User: The target is an SRPBCC family protein from Actinomycetes.

Target sequence: MLTVEVTETFPCTPDELLDFVMDVERYALVDRKLHPVLWTRREGDRLEFAFRPRLVGLPAPKTVARARLTPGRRIDIELAPPPANRLTKLASDFDASFVCTPVEGGTRLVRTLNFRFRPPLRWLAEPLMRRPLTADVREEVRLAKEYIQRQKRSA

Starting minibinder: SEETVRRFRELVEILRQMVKSAKEEQPEPDDLSFIKFVRAWFDFLGANIIKSLVEPNGGGNLSPEEKKVIEDYKKVKKEFEEFAEKVEKKANQ

A model of the two together, with the target as the first chain:
């Protein structure tokens, strides 16, 4: 399993950060893995969305993800079940999370991605992707923090 | 080595299953992302076959099992590229 984890402190509440993440079209401004977002469907704390992933030098097929918000605490993301994602799941399964903890002056975010490549592909994919994917997620989180900082200055 | 050949055989079989699944799902004509995805994995596997099997043996002393893996890879890649060409033509209409 390939796991990438990045931690950062944000100058906003957990609710503000998680609401930003749930607005996938806005979050795509800071996460280049999400371009383009094709459609979204939201029902309360549940979100389903489709996009064309860009994964560190590997083009990926159209992917449908489901996100579940636990208010003030976390977002959990997984691939939508079959018939969606059949081609993607031949190579790998995927889940991710945004976990928020209140801290003095803001929120501590832990951003985690987990890729479960099928065993033969694991031998090639994990070493190839670990460094560039870690760098991509660090850049995502850095840009997300800058976005929130800019928003706060304009308020 | 035998483990290296076994792993490559399993990867070729995964790629065969990807091609079969792509043909059955009939992807949307304007969505080439699945073609690019599968081609990227063929390219990765091909480069690794060369690096792991061909280069260490000087290009000439491949075992029958190594030769079969290379031949199977080429066959599945050809099937994929023929299918990919059809999808790409349809997407450009």
């Amino acid at each position: 399993m390939l796991t990438v984890e990045v931690t950062e402190t944000f100058p906003c509440t957990p609710d503000e950060l998680l609401d930003f993440v749930m607005d996938v079209e806005r979050y795509a401004l800071v996460d280049r893995k999400l371009h383009p977002v094709l459609w979204t469907r939201r029902e309360g704390d549940r979100l389903e969305f489709a996009f064309r992933p860009r994964l560190v030098g590997l083009p990926a097929p159209k992917t449908v993800a489901r996100a579940r918000l636990t208010p003030g605490r976390r977002i959990d993301i997984e691939l939508a079940p079959p018939p969606a994602n059949r081609l993607t799941k031949l190579a790998s399964d995927f889940d991710a999370s945004f976990v928020c903890t209140p801290v003095e002056g803001g929120t501590r975010l832990v951003r985690t991605l987990n890729f479960r490549f099928r065993p033969p592909l694991r031998w090639l994919a994990e070493p190839l992707m670990r460094r560039p994917l870690t760098a991509d997620v660090r850049e995502e989180v850095r840009l997300a923090k800058e976005y929130i900082q800019r928003q706060k200055r304009s308020a | 080595s035998e483990e290296t050949v076994r792993r490559f055989r399993e990867l070729v079989e995964i790629l065969r299953q990807m091609v079969k699944s792509a043909k059955e799902e009939q992807p949307e004509p304007d969505d080439l992302s699945f073609i690019k995805f599968v081609r990227a994995w063929f390219d990765f596997l091909g480069a690794n076959i060369i690096k792991s099997l061909v280069e260490p043996n000087g290009g000439g002393n491949l075992s029958p099992e190594e030769k079969k893996v290379i031949e199977d890879y080429k066959k599945v890649k050809k099937e994929f590229e023929e299918f990919a060409e059809k999808v790409e033509k349809k997407a450009n209409q």

Reply: Every structure and binding change discussed here is a computed prediction, not a measurement.

User: Which way does affinity move with the binder mutations Asp31→Asn and Ser33→Asn?

Reply: Downward, in the prediction, so the starting design remains the incumbent. Asp31, in a binder loop, forms a salt bridge with target Arg52, while Ser33 in helix 2 grazes the target's loops. The variant cannot be placed confidently. Losing the negative charge may matter, but the two mutations are not separated.

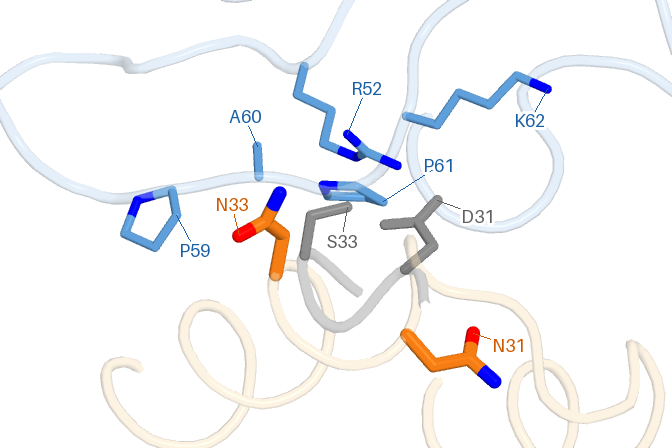
Asp31→Asn and Ser33→Asn near target Arg52 and Pro59 to Lys62, with old side chains gray, new ones orange and target residues blue. These views use one predicted model apiece and draw its polar contacts as dashes; the discussion ignores those that don't recur across predictions.

User: Should Phe44→Leu go into the affinity-maturation round?

Reply: Yes; predicted binding improves greatly, and this variant becomes the incumbent. In helix 2, Phe44 rests against target Leu58 and Leu128. Leucine keeps Leu128 and trades Leu58 for Leu124, so a smaller, branched side chain probably fits these two helical leucines better than a flat ring.

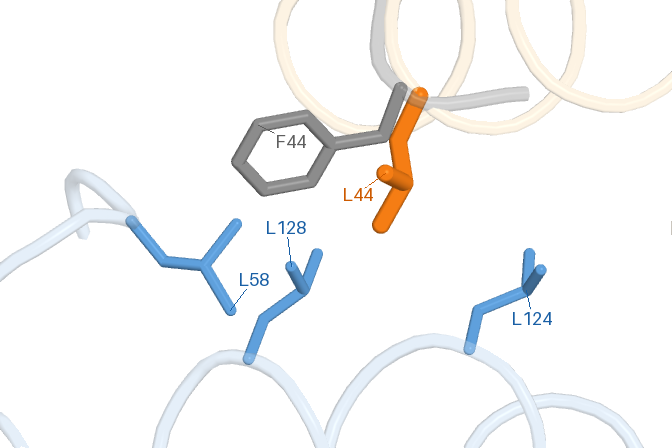
Phe44→Leu with target Leu58, Leu124 and Leu128.

User: Can Gln17→Phe with Ser33→Leu be regarded as beneficial for engaging the target?

Reply: No, the pair is predicted to be highly detrimental. Gln17 in helix 1 hydrogen-bonds to target Arg118, which a phenylalanine side chain cannot do, and leucine adds bulk where Ser33 skims target Ala60 to Lys62. With no reliable pose for the variant, the cause stays uncertain.

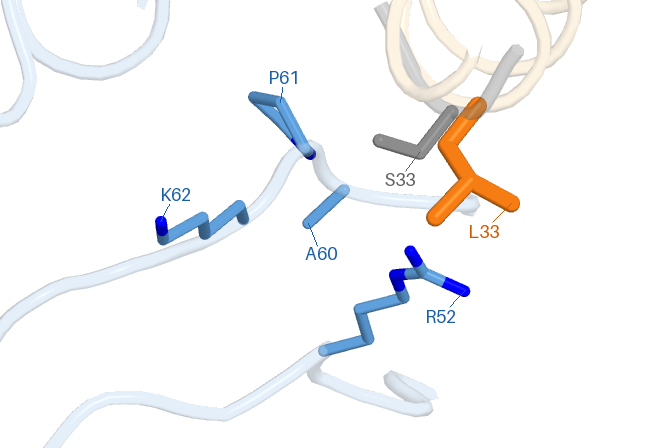
Ser33→Leu near target Arg52, Ala60, Pro61 and Lys62, with the variant overlaid on the earlier pose.

User: Where does Leu45→Val take affinity?

Reply: Essentially nowhere, as computed, so Leu45 stays. Both side chains only brush target Leu124 from helix 2, and the smaller hydrophobic residue appears sufficient.

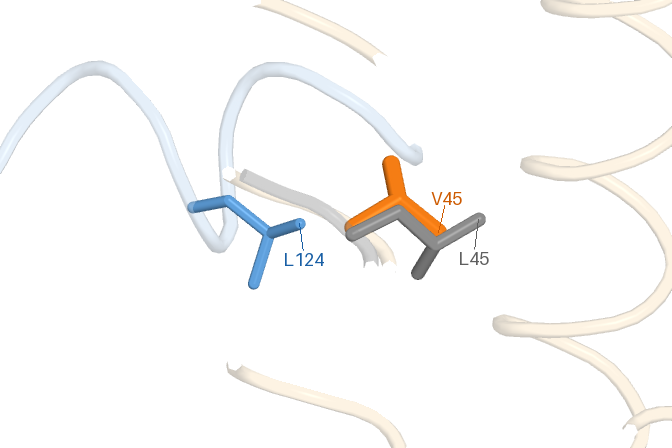
Leu45→Val beside target Leu124.

User: Is Leu45→Asn worth taking forward?

Reply: No; it is expected to undermine binding severely. Leucine makes only light contact with target Leu124, yet asparagine leaves no trustworthy pose. Since valine is tolerated, the position probably needs nonpolar character, perhaps to support the binder's own fold.

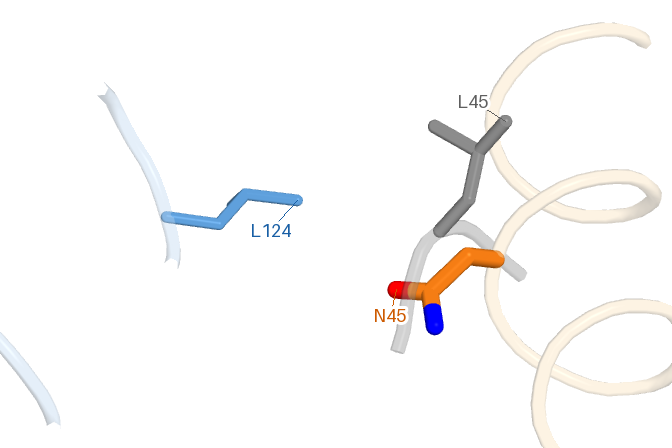
Leu45→Asn beside target Leu124.

User: Do Leu11→Ala and Ser21→Val benefit engagement?

Reply: Yes, they are modelled as beneficial, and both join the incumbent. In helix 1, Leu11 lies against target Pro120, Leu121, Trp123 and Leu124, whereas alanine just reaches the first two. Further along, Ser21 only grazes target Leu87 and Leu90, whereas valine sits against both and Arg86. Binder Glu24 gains a salt bridge to that arginine, while Gln17 loses its hydrogen bond to target Arg118. Better coverage of the leucines may outweigh the losses, though neither mutation is tested alone.

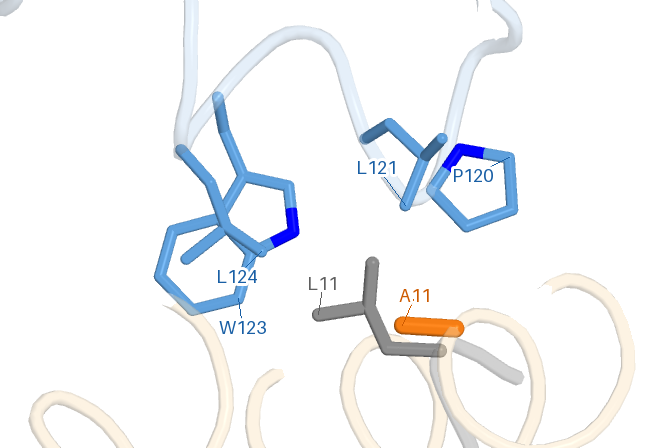
Leu11→Ala with target Pro120, Leu121, Trp123 and Leu124.

User: How does affinity respond to Arg7→Lys and Ala40→Leu?

Reply: Predicted affinity stays about level, and the incumbent stands. Lysine, long and positive like arginine, still leans on target Trp123 from helix 1. In helix 2, position 40 switches from target Pro59 to Leu58. Binder Asn48 picks up target Trp123 while Leu44 loses target Leu124, so gains and losses may cancel.

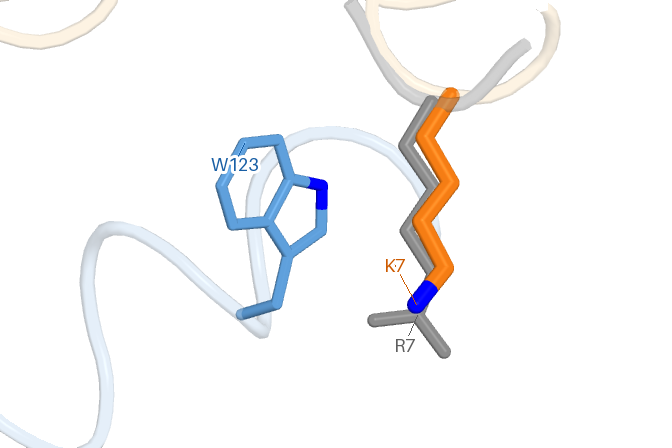
Arg7→Lys beside target Trp123.

User: Should maturation include Ala11→Leu and Ile14→Glu?

Reply: No; computed binding falls sharply. Leu11 recovers its earlier contacts, and Glu14 in helix 1 keeps isoleucine's target partners Arg118, Pro120 and Leu121, even adding a salt bridge to the arginine. Binder Phe37 gains target Ala91, but Gln17 and Met18 lose target Leu90 and Leu87, respectively. The contacts alone do not explain so large a drop; partly burying a charge beside nonpolar residues might.

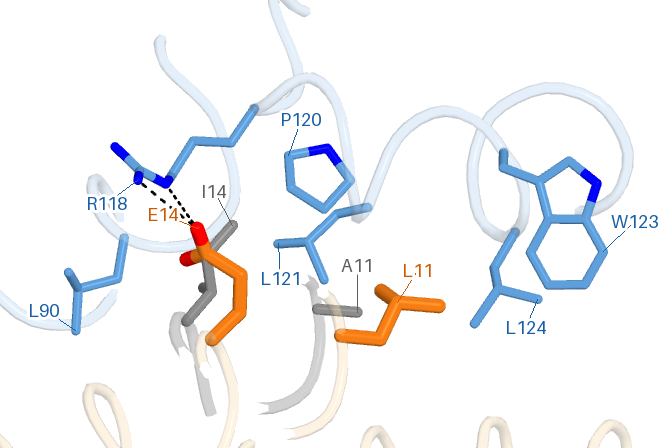
Ala11→Leu and Ile14→Glu with target Arg118, Pro120, Leu121, Trp123 and Leu124.

User: Can Arg7→Met with Phe37→Leu be called beneficial?

Reply: No, the prediction is that they are detrimental. Phe37 in helix 2 spans target Pro59, Ala60, Pro61 and Leu87, while leucine reaches only Ala60 and Pro61. Met7 keeps target Trp123 and adds Pro120. Binder Ser33 engages target Pro59 and hydrogen-bonds to the backbone of Ala60, while binder Ala40 loses Pro59. Losing the ring's reach from loop to helix is a plausible cost.

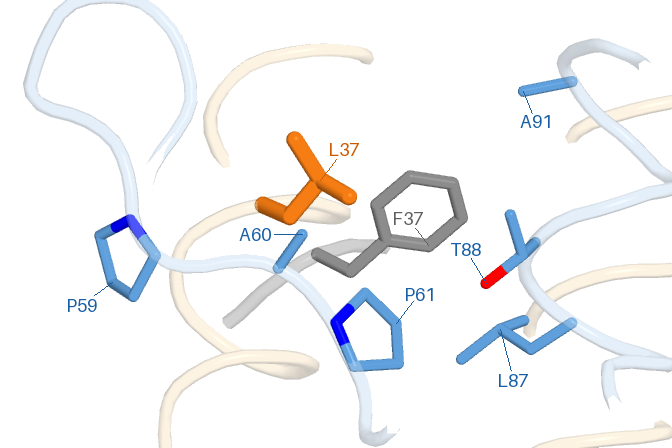
Phe37→Leu with target Pro59, Ala60, Pro61 and Leu87.

User: Which direction does affinity take with Phe37→Trp and Trp41→His?

Reply: It is predicted to stay roughly put, so neither is kept. Trp37 gives up target Pro59 but adds Thr88 and Ala91. One helical turn away, Trp41 nestles among target Ala91, Phe117, Leu121 and Ala125, whereas histidine merely skims Ala91 and Leu121. Binder Phe34 also settles onto target Pro61 and Leu87. The added contacts may offset the smaller ring at 41.

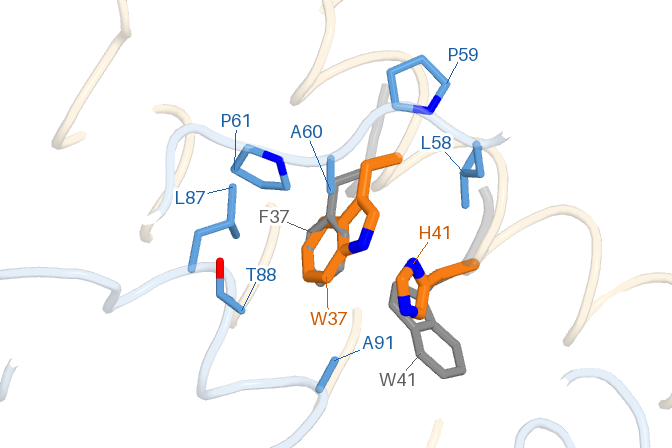
Phe37→Trp and Trp41→His with target Leu58 to Pro61, Leu87, Thr88 and Ala91.

User: Do Asp31→Trp and Phe37→Val belong in the maturation round?

Reply: No; modelled binding is far weaker. Trp31 forfeits the salt bridge to target Arg52 and finds no lasting partner. Val37 contacts only target Leu58, and binder Lys36, Val38 and Ala40 lose contacts too, although Phe34 gains target Leu87. Both the missing charge and the missing ring could contribute.

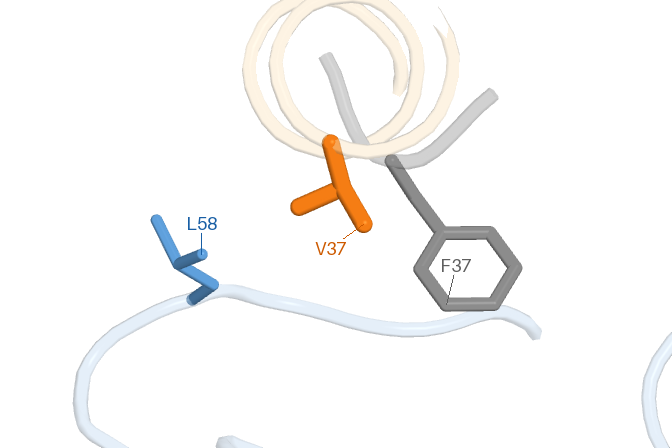
Phe37→Val beside target Leu58, with the old binder overlaid on the new pose.

User: Are Ile14→Phe and Phe37→Met good for engagement?

Reply: No, they are computed to be strongly detrimental. Phe14 adds target Leu90 and Ala91 to isoleucine's partners, but its helix 1 neighbours Glu10, Gln17 and Met18 lose contacts. Met37 holds only target Ala60 and Pro61, though binder Ser33 and Phe34 gain contacts nearby. Crowding at 14, loss of the ring at 37, or both may be responsible.

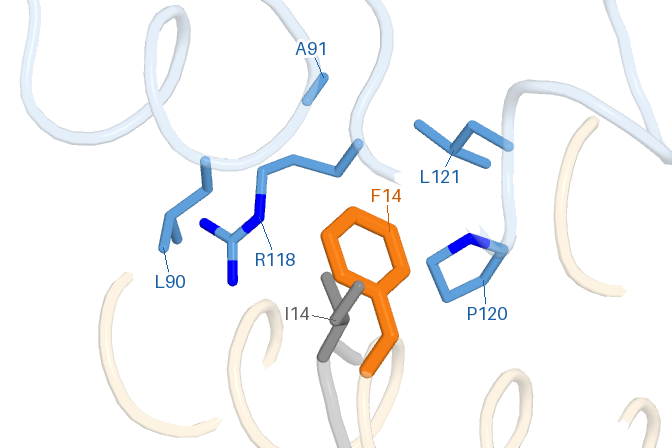
Ile14→Phe with target Leu90, Ala91, Arg118, Pro120 and Leu121.

User: Does affinity rise or fall with Arg7→Lys and Lys68→Glu?

Reply: Neither, to any clear extent in the prediction, and the incumbent is unchanged. Lys7 preserves the contact with target Trp123. Position 68 in helix 3 has no consistent target partner with either charge, which probably explains why the reversal is tolerated.

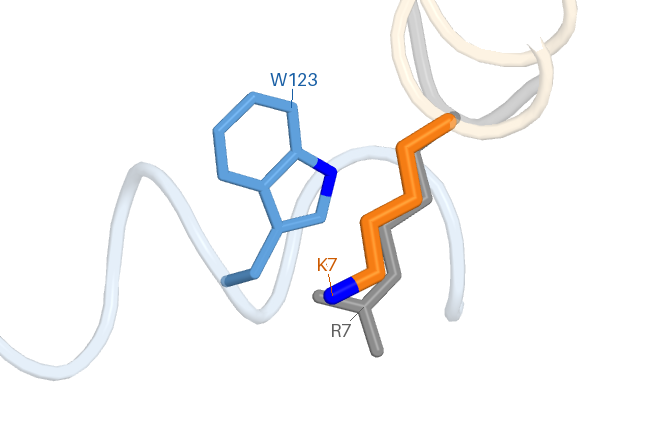
Arg7→Lys beside target Trp123.

User: Should Arg7→Ser and Val21→Trp go forward?

Reply: No; they are expected to weaken binding. Ser7 still meets target Trp123. Trp21 keeps target Arg86 and Leu87 but misses Leu90, and binder Glu24 loses its salt bridge to Arg86. Tryptophan may be too bulky here, although the shorter side chain at 7 could share the blame.

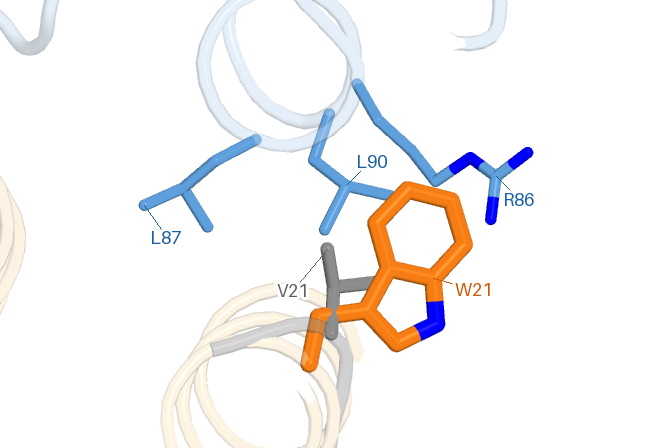
Val21→Trp with target Arg86, Leu87 and Leu90.

User: Is there a benefit from Lys36→Glu and Val38→Ile?

Reply: No, they are predicted to be inconsequential and are not retained. In helix 2, position 36 still touches target Pro59, and 38 still touches target Leu87. The proline contact presumably depends little on charge, and isoleucine closely resembles valine.

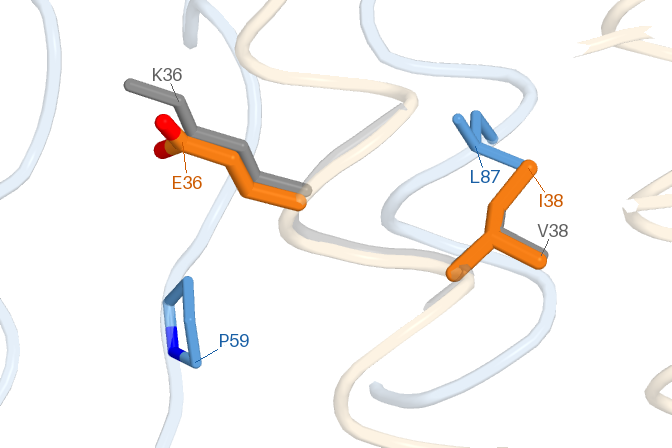
Lys36→Glu and Val38→Ile with target Pro59 and Leu87.

User: Which way do Ser33→Met and Phe34→Pro move affinity?

Reply: Upward, as modelled, making this variant the incumbent. Ser33 touches target Pro61 and hydrogen-bonds to the backbone of Lys62; methionine lies against target Pro59 instead. Phe34 grazes target Pro61 and Leu87, proline only Leu87, and binder Phe37 loses target Ala60. The contacts do not clearly explain the gain. Methionine may suit the nonpolar loop, or proline may steady the start of helix 2.

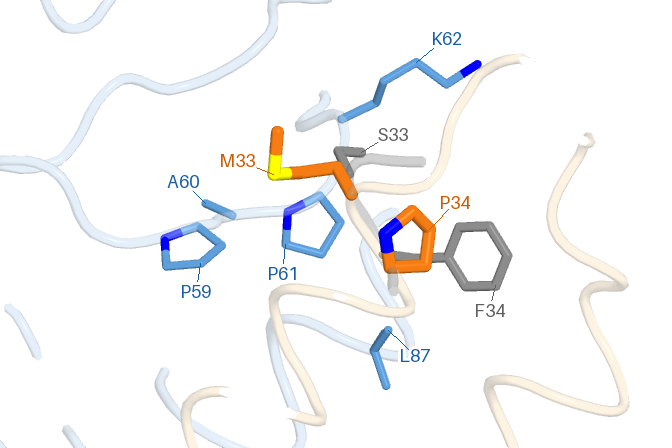
Ser33→Met and Phe34→Pro with target Pro59 to Lys62 and Leu87.

User: Should Phe37→Trp and Trp41→Ile enter the maturation round?

Reply: No; they lower predicted binding. Trp37 adds target Ala60 and Ala91 to phenylalanine's current partners, Pro61, Leu87 and Thr88. However, Ile41 retains only target Leu121, giving up Ala91, Phe117 and Ala125. Binder Leu45 gains target Leu121, but Phe8, Ile14 and Lys36 lose contacts. Isoleucine may fill tryptophan's site poorly, though its effect is not isolated.

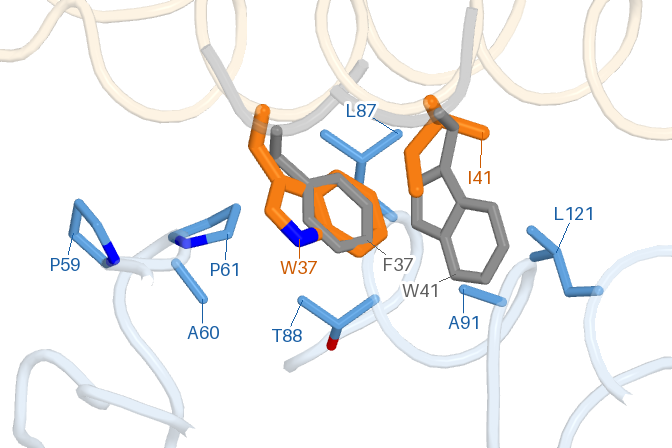
Phe37→Trp and Trp41→Ile with target Pro59 to Pro61, Leu87, Thr88, Ala91 and Leu121.

User: Which variant ranks best overall?

Reply: The one carrying Leu11→Ala, Ser21→Val, Ser33→Met, Phe34→Pro and Phe44→Leu. It is predicted to bind far better than the start, with a confidently modelled interface.

Its sequence: SEETVRRFREAVEILRQMVKVAKEEQPEPDDLMPIKFVRAWFDLLGANIIKSLVEPNGGGNLSPEEKKVIEDYKKVKKEFEEFAEKVEKKANQ

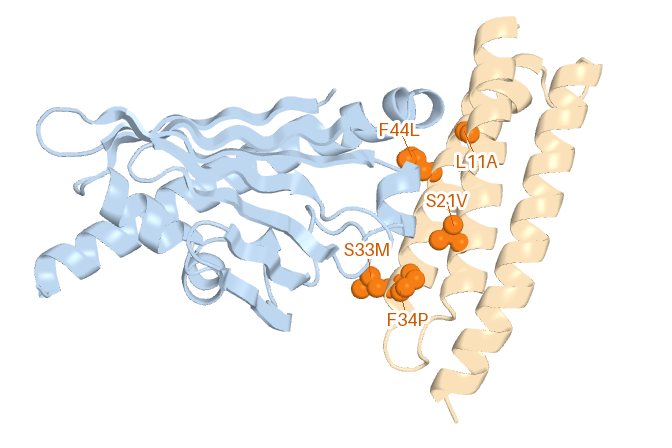
The final complex, with the target pale blue, the binder pale orange and side chains that differ from the start as orange spheres.

User: What does this target want from a binder?

Reply: The predictions favor a largely nonpolar face on helices 1 and 2, covering the target's Pro59 loop and its helical patches around Leu87 and Leu121 to Leu128. The clearest preferences in the binder are leucine over phenylalanine at 44 and a hydrophobic residue over asparagine at 45.

Paired mutations give less certain support to Ile14, Ala11 with Val21, Met33 with Pro34, and aromatic rings at 37 and 41, where phenylalanine with tryptophan and tryptophan with histidine fare similarly. Acidic Glu24 complements target Arg86, and Asp31 complements target Arg52 and Lys62. Conservative swaps at 7 and 38 and charge reversals at 36 and 68 appear tolerated.

With the same caution, the predictions argue against glutamate or phenylalanine at 14, tryptophan at 21, removing the charge at 31, and non-aromatic side chains at 37 or 41.